Design review of a minibinder against a RelE/ParE family toxin

The target was a type II toxin-antitoxin system RelE/ParE family toxin from Coriobacteriia.

Target sequence: MEEDSWQLKQIADFFYLLVDGDEASGKDVLQKRFKKDMGALSALYDLIERIDELGYELGTEFAFNTNRFDTIKGTKLSLIEIRRFGKTWRVLTYWSKKRKAFVMLDAFEAHKHKSMNDMLKQVEPLVTHAARLVEDGE

Starting minibinder, 84 residues: SEEINSNLDAVERNAKEMANETDEEKMERIEKVLKRLAKHFKKKGKSVKKLKSYIDDFEENVKEEGLDLELFQEWKAAALAVVQ

Backbone model:
């Protein structure tokens, strides 16, 4: 689409954020979603930094085996879960195994949104943009 | 919309399959990664304190899922000793 302003912002070795390049605020979706829970956002960044330190292979195994990462079978989506003080945040990501890239699309606090299915519906339009940018963006 | 519905169904099925994992299967996964973490930190010459901070994430998971914490403590001690 000619109005497609979506871009990838690399925030770590293997992590990107899908951002709307035309937004005047320059704020990314993580800042918007986590604004009332900066402790959870800090925990997300700490996990990302730990994965950078371990490297792609060991870092992803660490995240999956500490129940911080999961995959959605039959899709290229993955889920990052941040659990703190009885609350759970979920970050829906597009995972390109070919590019060793996790593209964070949106984030939701569990129990404040309808269901996982509703979360997937909200990110579905973003998946197309993320896939194009990651796989075609050489 | 048909592809959207398929993706939504897959998410729900995946969550149910993870809930069916046995405690023994979970502990095996944790042990393998813990050993690799210890090797990584030893090879990189990183501090025991830093390795312990990564192990704390595993310990929280073991506690939250009601897994064998005593066995995990034995693995933790062995992993820390590798780096010292």
């Amino acid at each position: 689409m000619e109005e497609d302003s979506w871009q990838l912002k690399q925030i770590a070795d293997f992590f990107y954020l899908l951002v709307d390049g035309d937004e005047a605020s320059g704020k990314d979706v993580l800042q918007k979603r986590f604004k009332k829970d900066m402790g959870a956002l800090s925990a997300l960044y700490d996990l990302i930094e730990r994965i950078d330190e371990l490297g792609y292979e060991l870092g992803t195994e660490f995240a999956f085996n500490t129940n911080r990462f999961d995959t959605i079978k039959g899709t290229k989506l993955s889920l990052i879960e941040i659990r703190r003080f009885g609350k759970t945040w979920r970050v829906l990501t597009y995972w390109s195994k070919k590019r060793k890239a996790f593209v964070m699309l949106d984030a939701f606090e569990a129990h404040k949104h309808k269901s996982m299915n509703d979360m997937l519906k909200q990110v579905e339009p973003l998946v197309t943009h993320a896939a194009r940018l990651v796989e075609d963006g050489e | 919309s048909e592809e959207i519905n398929s993706n939504l169904d897959a998410v729900e099925r995946n969550a149910k399959e993870m809930a069916n994992e046995t405690d023994e299967e979970k502990m095996e996964r944790i042990e393998k990664v813990l050993k690799r973490l210890a090797k990584h930190f030893k090879k990189k010459g990183k501090s025991v304190k830093k390795l312990k901070s990564y192990i704390d994430d595993f310990e929280e998971n073991v506690k939250e899922e009601g897994l064998d914490l005593e066995l995990f403590q034995e693995w933790k001690a062995a992993a820390l000793a590798v780096v010292q």

All structures and effects on binding described here came from computation, and none was measured.

The first variant carried the binder substitutions V33P and F58E and ranked far worse than the starting design. In helix 3, Phe58 had rested against target Phe62, Asn65 and Thr66; glutamate kept only Thr66, though it paired with target Arg68. Pro33 still touched the target, but proline may have strained helix 2, so either substitution could have been responsible.

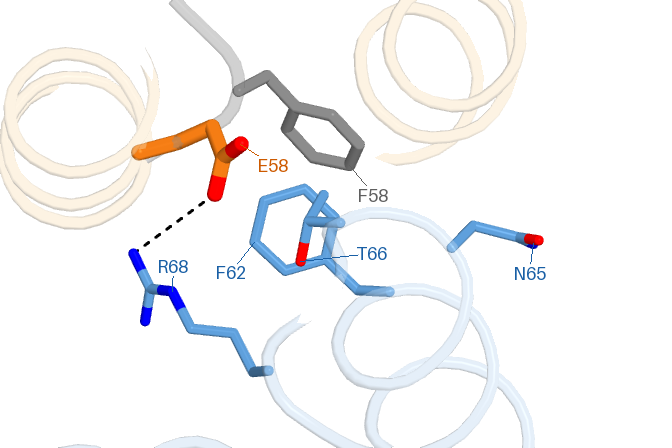
F58E beside target Phe62, Asn65, Thr66 and Arg68, with the old side chain gray, the new one orange and target residues blue. Throughout, dashed lines are the polar contacts of just the one model drawn; the discussion ignores those that don't recur across predictions.

L37K with S53D was computed to be strongly unfavorable. Leu37 in helix 2 had lain against target Leu54 and Leu58, and the backbone of Ser53 in helix 3 had hydrogen-bonded to target Arg50. The variant could not be placed reliably, perhaps because a charged lysine suited the leucine patch poorly.

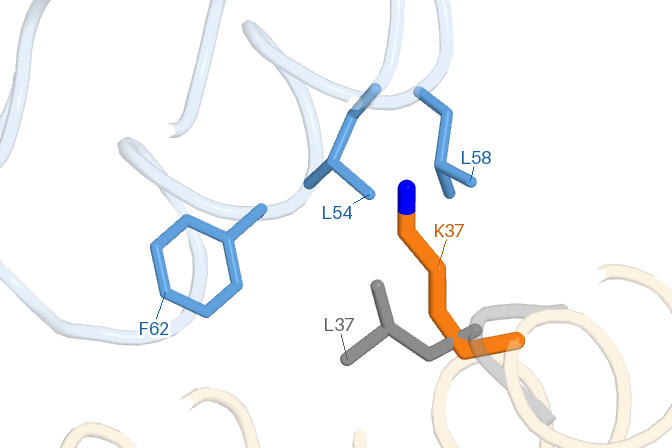
L37K laid onto the earlier pose, with target Leu54, Leu58 and Phe62.

Combining F41R and Y54E left the ranking about the same. Binder Phe41 and Tyr54 had both covered target Leu54. In a shifted pose, Arg41 formed a salt bridge with target Glu53 but sat near the like-charged Arg50, while binder Glu54 paired with that arginine and still touched target Phe62. The new charge pairs may have offset the lost packing.

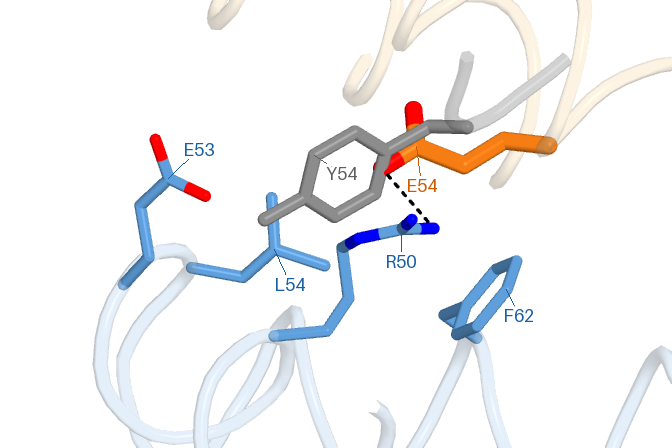
Y54E with target Arg50, Glu53, Leu54 and Phe62.

A variant with N7L, L8Q, I30Y and V33R ranked far worse than the starting design. In the binder's opening loop, Asn7 had touched target Thr75, and Leu8 had met target Asn117 and Leu120. In helix 2, Val33 had contacted target Glu61 and Asn65, the latter only grazed by Ile30. No dependable pose emerged, leaving the cause unresolved.

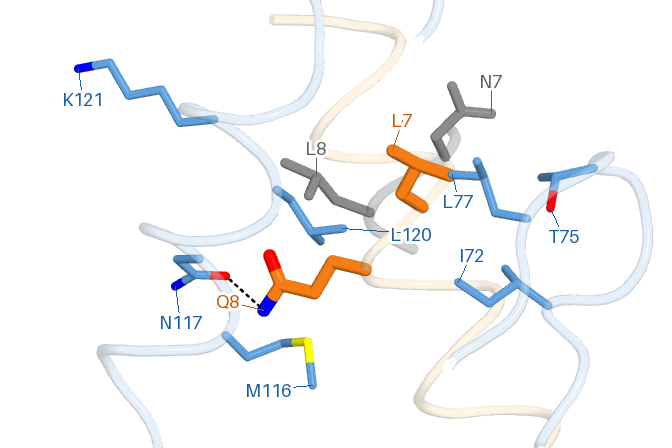
N7L and L8Q with target residues including Thr75, Asn117 and Leu120.

M18Q and D57E together were expected to enhance affinity, and this variant became the running best. In helix 1, Met18 had touched target Asp70, whereas Gln18 lay against target Phe64 and hydrogen-bonded to its backbone. In helix 3, Glu57 kept the salt bridge to target Arg68 but lost the one to Arg50 and approached the like-charged Asp46. The binder also moved, bringing its Asp9 onto target Tyr56 and Trp95. That rearrangement may explain the gain, though neither substitution could be credited alone.

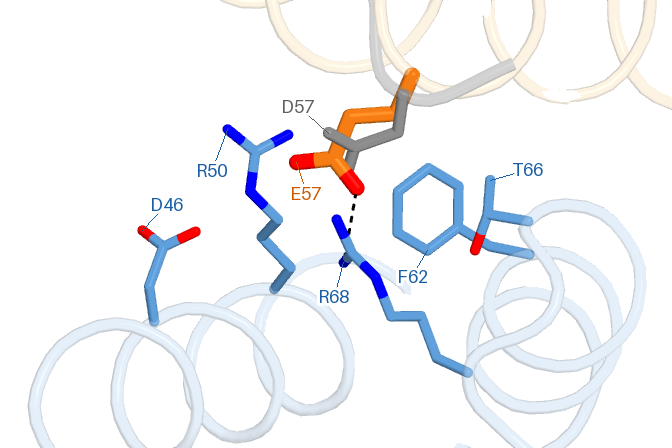
D57E with target Asp46, Arg50, Phe62, Thr66 and Arg68.

N14I, in helix 1, was computed to be roughly neutral and was not kept. Asparagine had already lain against target Glu61 and Phe64. Isoleucine added target Thr60, but binder Ala15 lost its contact with Phe64, suggesting an even trade.

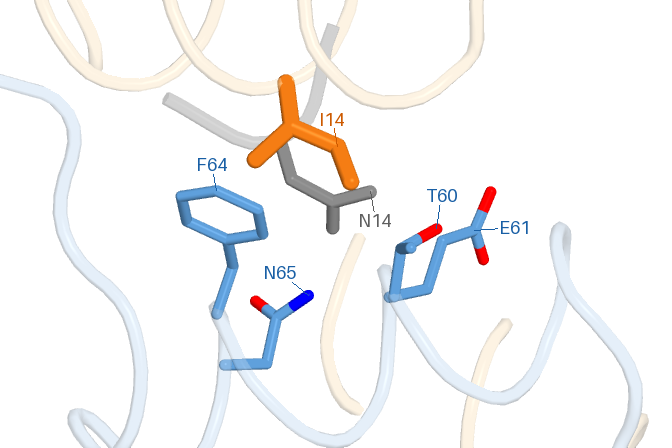
N14I with target Thr60, Glu61, Phe64 and Asn65.

The combination of D9E, V33A, F58L and N61D ranked worse. Binder Asp9 had hydrogen-bonded to target Tyr56 and paired with Lys100, while the longer glutamate found no lasting partner in the altered pose. Ala33 and Leu58 only brushed the target, and Asp61 exchanged hydrogen bonds to target Asn65 and Asn67 for a salt bridge with Arg68. The losses were too widespread to assign to one substitution.

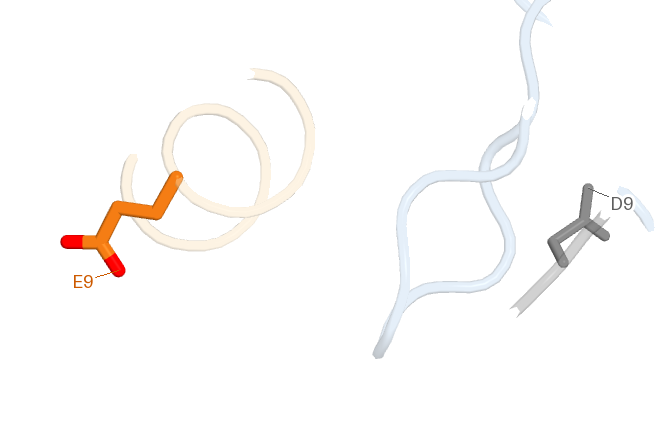
D9E, with the old binder laid onto the new pose and no target residue near enough to draw.

On its own, R36A was expected to reduce affinity sharply. Arg36 in helix 2 had formed a salt bridge with target Glu61; alanine merely skimmed target Leu58. The pose changed, and binder Asp9 left target Tyr56 and Trp95. A long side chain here apparently helped seat the binder, through its reach, its charge or both.

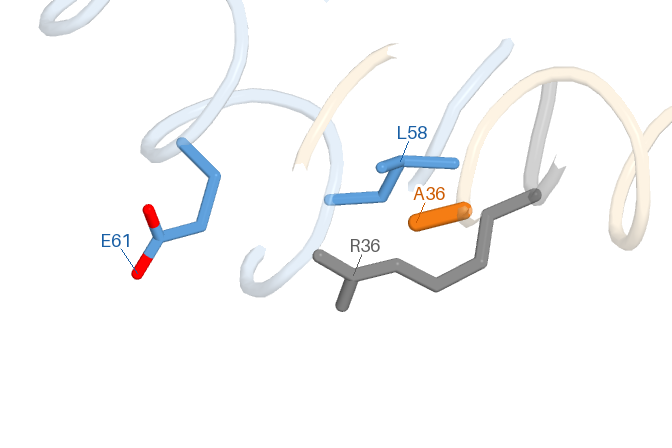
R36A with target Leu58 and Glu61.

Pairing E12W with S53Q gave a variant that ranked far worse. Glu12 in helix 1 had leaned on target Trp95 and made a salt bridge with Lys97, which tryptophan could not reproduce. Binder Ser53 had bonded to target Arg50 through its backbone. The new complex was too uncertain to show which substitution mattered.

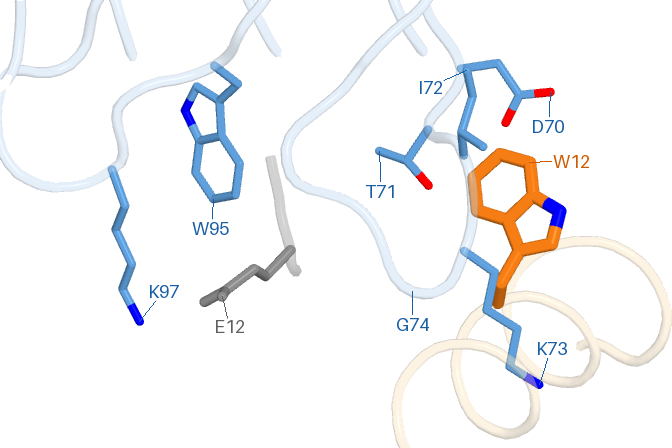
E12W laid onto the earlier pose, with target Asp70 through Gly74, Trp95 and Lys97.

K52E and F58V, both in helix 3, were computed to be favorable and were carried forward. Position 52 had no persistent target contact before or after. Val58 kept target Phe62 while giving up Asn65 and Thr66. As the binder resettled, its Leu8, Val11 and Val33 met target Leu120, Ile72 and Phe62, respectively, and its Asp9 left target Tyr56 and Trp95. The smaller hydrophobic side chain may have allowed this fit, although the charge reversal could also have contributed.

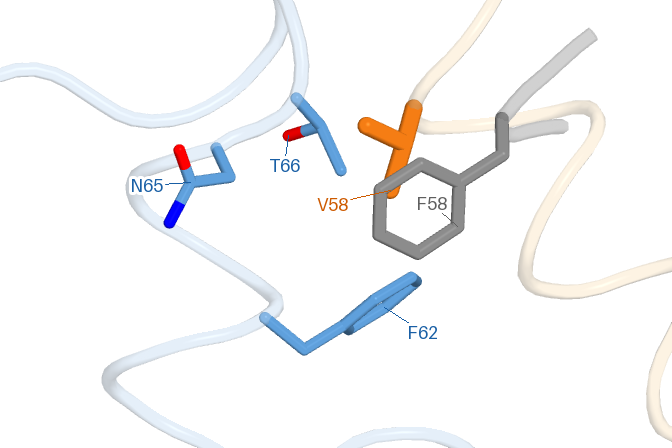
F58V with target Phe62, Asn65 and Thr66.

With S53L and Y54V, a large reduction in affinity was expected. Leu53 lost the serine's hydrogen bond to target Arg50. Val54 still touched target Arg50 and Phe62, but lacked the tyrosine's contact with target Leu54 and its hydrogen bonds to Glu53 and the Arg50 backbone. Shorter reach and missing hydroxyl groups were plausible causes.

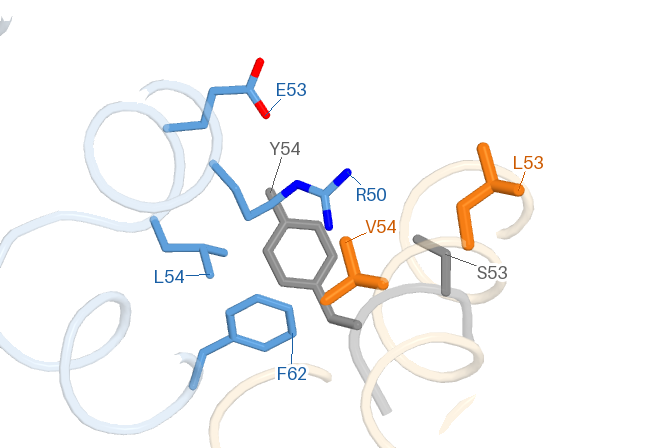
Y54V and S53L with target Arg50, Glu53, Leu54 and Phe62.

The single substitution V33H ranked better and joined the running best. Histidine preserved the valine's packing from helix 2 against target Glu61, Phe62 and Asn65, and added a hydrogen bond to Glu61. Its ring, able both to pack and to donate a hydrogen bond, probably suited this partly aromatic, partly polar surface.

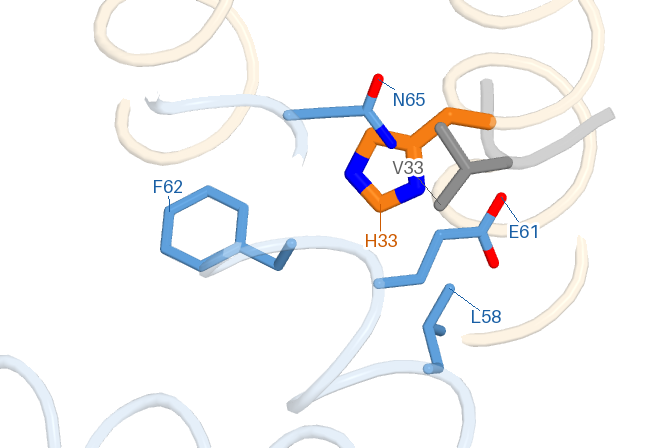
V33H with target Leu58, Glu61, Phe62 and Asn65.

N14E, R36M, F41V and K50R together made little difference to the ranking and were set aside. Binder position 14 lost its hydrogen bond to the backbone of target Thr71, and position 41 lost target Leu54. Met36 could not form the salt bridge with target Glu61, and the bond from binder His33 to that residue also disappeared. Binder Arg50 maintained the lysine's pairing with target Glu53. The contacts did not explain why these losses were tolerated.

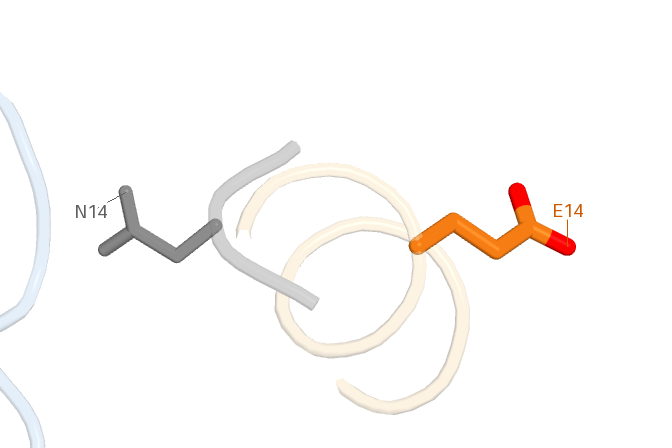
N14E, with the old binder laid onto the new pose and no target residue within drawing distance.

I4E with A10F was expected to leave affinity essentially unchanged, and the running best stood. Loop position 4 had no stable partner in either form. In helix 1, Ala10 had touched target Ile72, but after a shift in pose the phenylalanine settled against nothing on the target, so its extra surface apparently went unused.

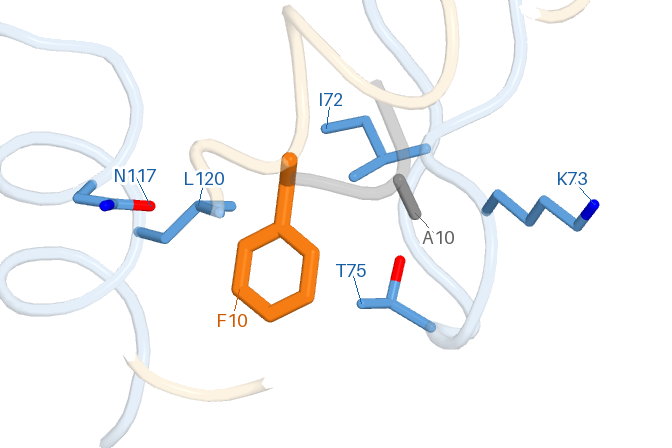
A10F with target Ile72, Lys73, Thr75, Asn117 and Leu120.

A variant bearing S1E, I4V, H33A and K46L was computed to be highly unfavorable. Binder loop positions 1, 4 and 46 had little or no target contact either way. Ala33 still touched target Glu61 but lost the hydrogen bond and the packing against Phe62 and Asn65. This made H33A the likeliest cause, though the pose also moved.

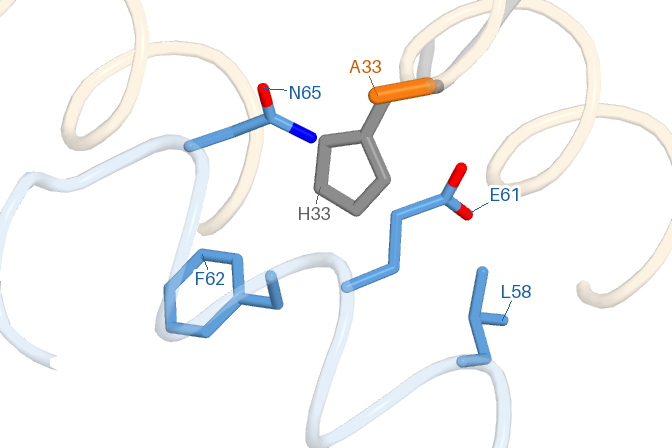
H33A with target Leu58, Glu61, Phe62 and Asn65.

Q18M, H33V, E57D and V58F, all returns to starting residues, ranked far worse. Met18 lost the glutamine's contacts with target Phe64 and Asp70, and Val33 made only glancing contact. Binder Asp57 kept the salt bridges to target Arg50 and Arg68, and Phe58 regained target Asn65 and Thr66. Broader packing from helix 3 evidently did not make up for the other changes.

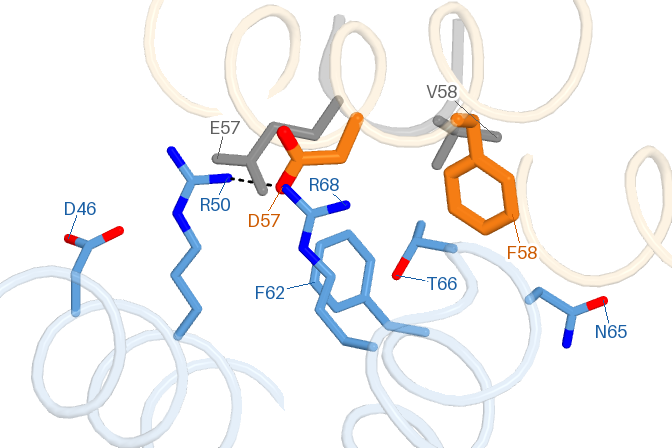
E57D and V58F with target Asp46, Arg50, Phe62, Asn65, Thr66 and Arg68.

Y54Q alone was expected to reduce affinity greatly. The tyrosine had spanned target Arg50, Leu54 and Phe62 and hydrogen-bonded to Glu53; glutamine retained only Phe62. Binder Leu37 and Phe41 also came away from target Leu54, and binder His40 lost its bond to the backbone of target Glu53. The ring seemed to support the neighboring interface, and glutamine offered no compensating salt bridge as Glu54 had.

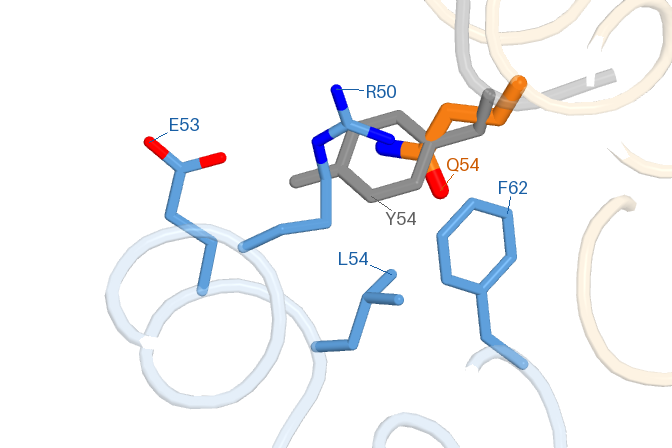
Y54Q with target Arg50, Glu53, Leu54 and Phe62.

I4V and H33A, now as a pair, ranked far worse. Binder Val4 gained a contact with target Glu124, while Ala33 again kept only the packing against target Glu61. This strengthened the case for histidine, although I4V accompanied H33A both times.

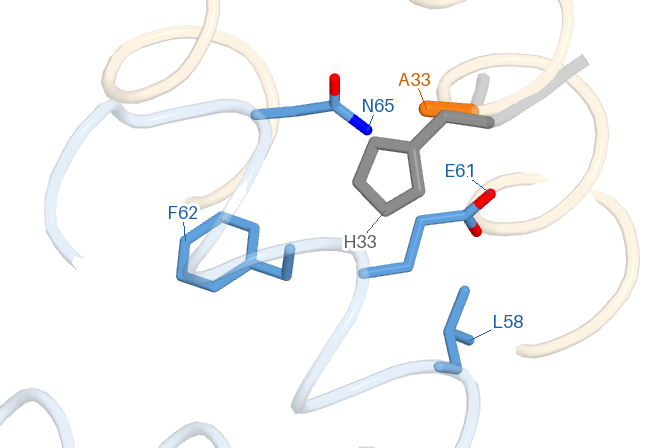
H33A beside target Leu58, Glu61, Phe62 and Asn65.

The set S6A, K49E, E57D and E65K was computed to be favorable and became the running best. Binder positions 6 and 49 made no lasting target contact, and Lys65 only grazed target Asn67. Asp57 held the salt bridges to target Arg50 and Arg68 despite lying near Asp46. The pose shifted, returning binder Asp9 to target Tyr56 and Trp95, while binder Tyr54 lost its hydrogen bond to target Glu53. The repositioning may have helped, since contacts at the substituted positions did not explain the gain.

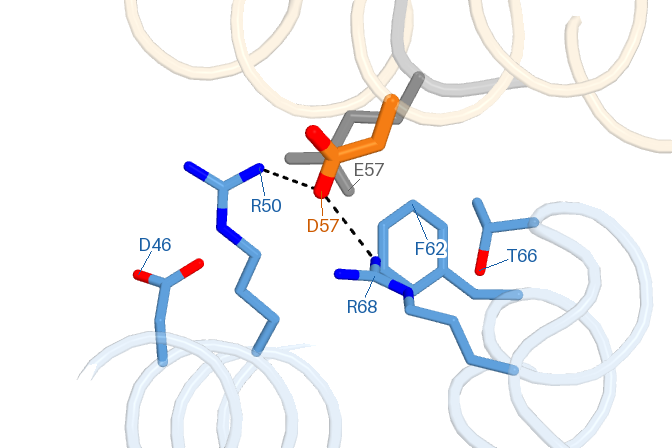
E57D with target Asp46, Arg50, Phe62, Thr66 and Arg68.

That variant was the best overall and ranked far better than the start, with a confidently predicted interface. It carried S6A, M18Q, V33H, K49E, K52E, F58V and E65K, with position 57 back at aspartate.

Final sequence: SEEINANLDAVERNAKEQANETDEEKMERIEKHLKRLAKHFKKKGKSVEKLESYIDDVEENVKEKGLDLELFQEWKAAALAVVQ

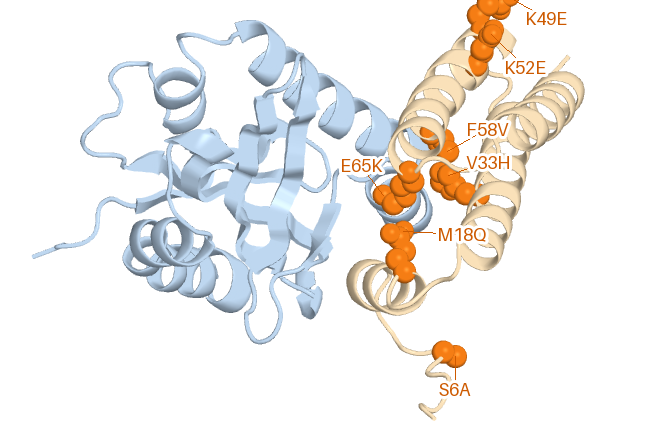
The final complex, with the target pale blue, the binder pale orange and side chains that differ from the start as orange spheres.

The predictions favored a hydrophobic center, with binder Leu37, Phe41, Tyr54 and Val58 covering target Leu54, Leu58 and Phe62. Single substitutions gave the clearest support to tyrosine at binder position 54, histidine at 33 and arginine at 36, the last two engaging target Glu61. Glutamate at 54, methionine at 36 and replacements at 41 were nevertheless tolerated in combinations.

Around that center, the favored designs had either acidic residue at binder position 57 facing target Arg68 and usually Arg50, and glutamine at 18 against target Phe64. In the final pose, binder Asp9, Val11 and Glu12 also gathered around target Trp95, with the acids paired to target Lys100 and Lys97. The predictions argued against alanine at binder position 36 and glutamine at 54. On evidence from combined substitutions only, they also disfavored alanine, proline or arginine at 33, valine at 54, a charge at 37 or 58, and replacing Ser53.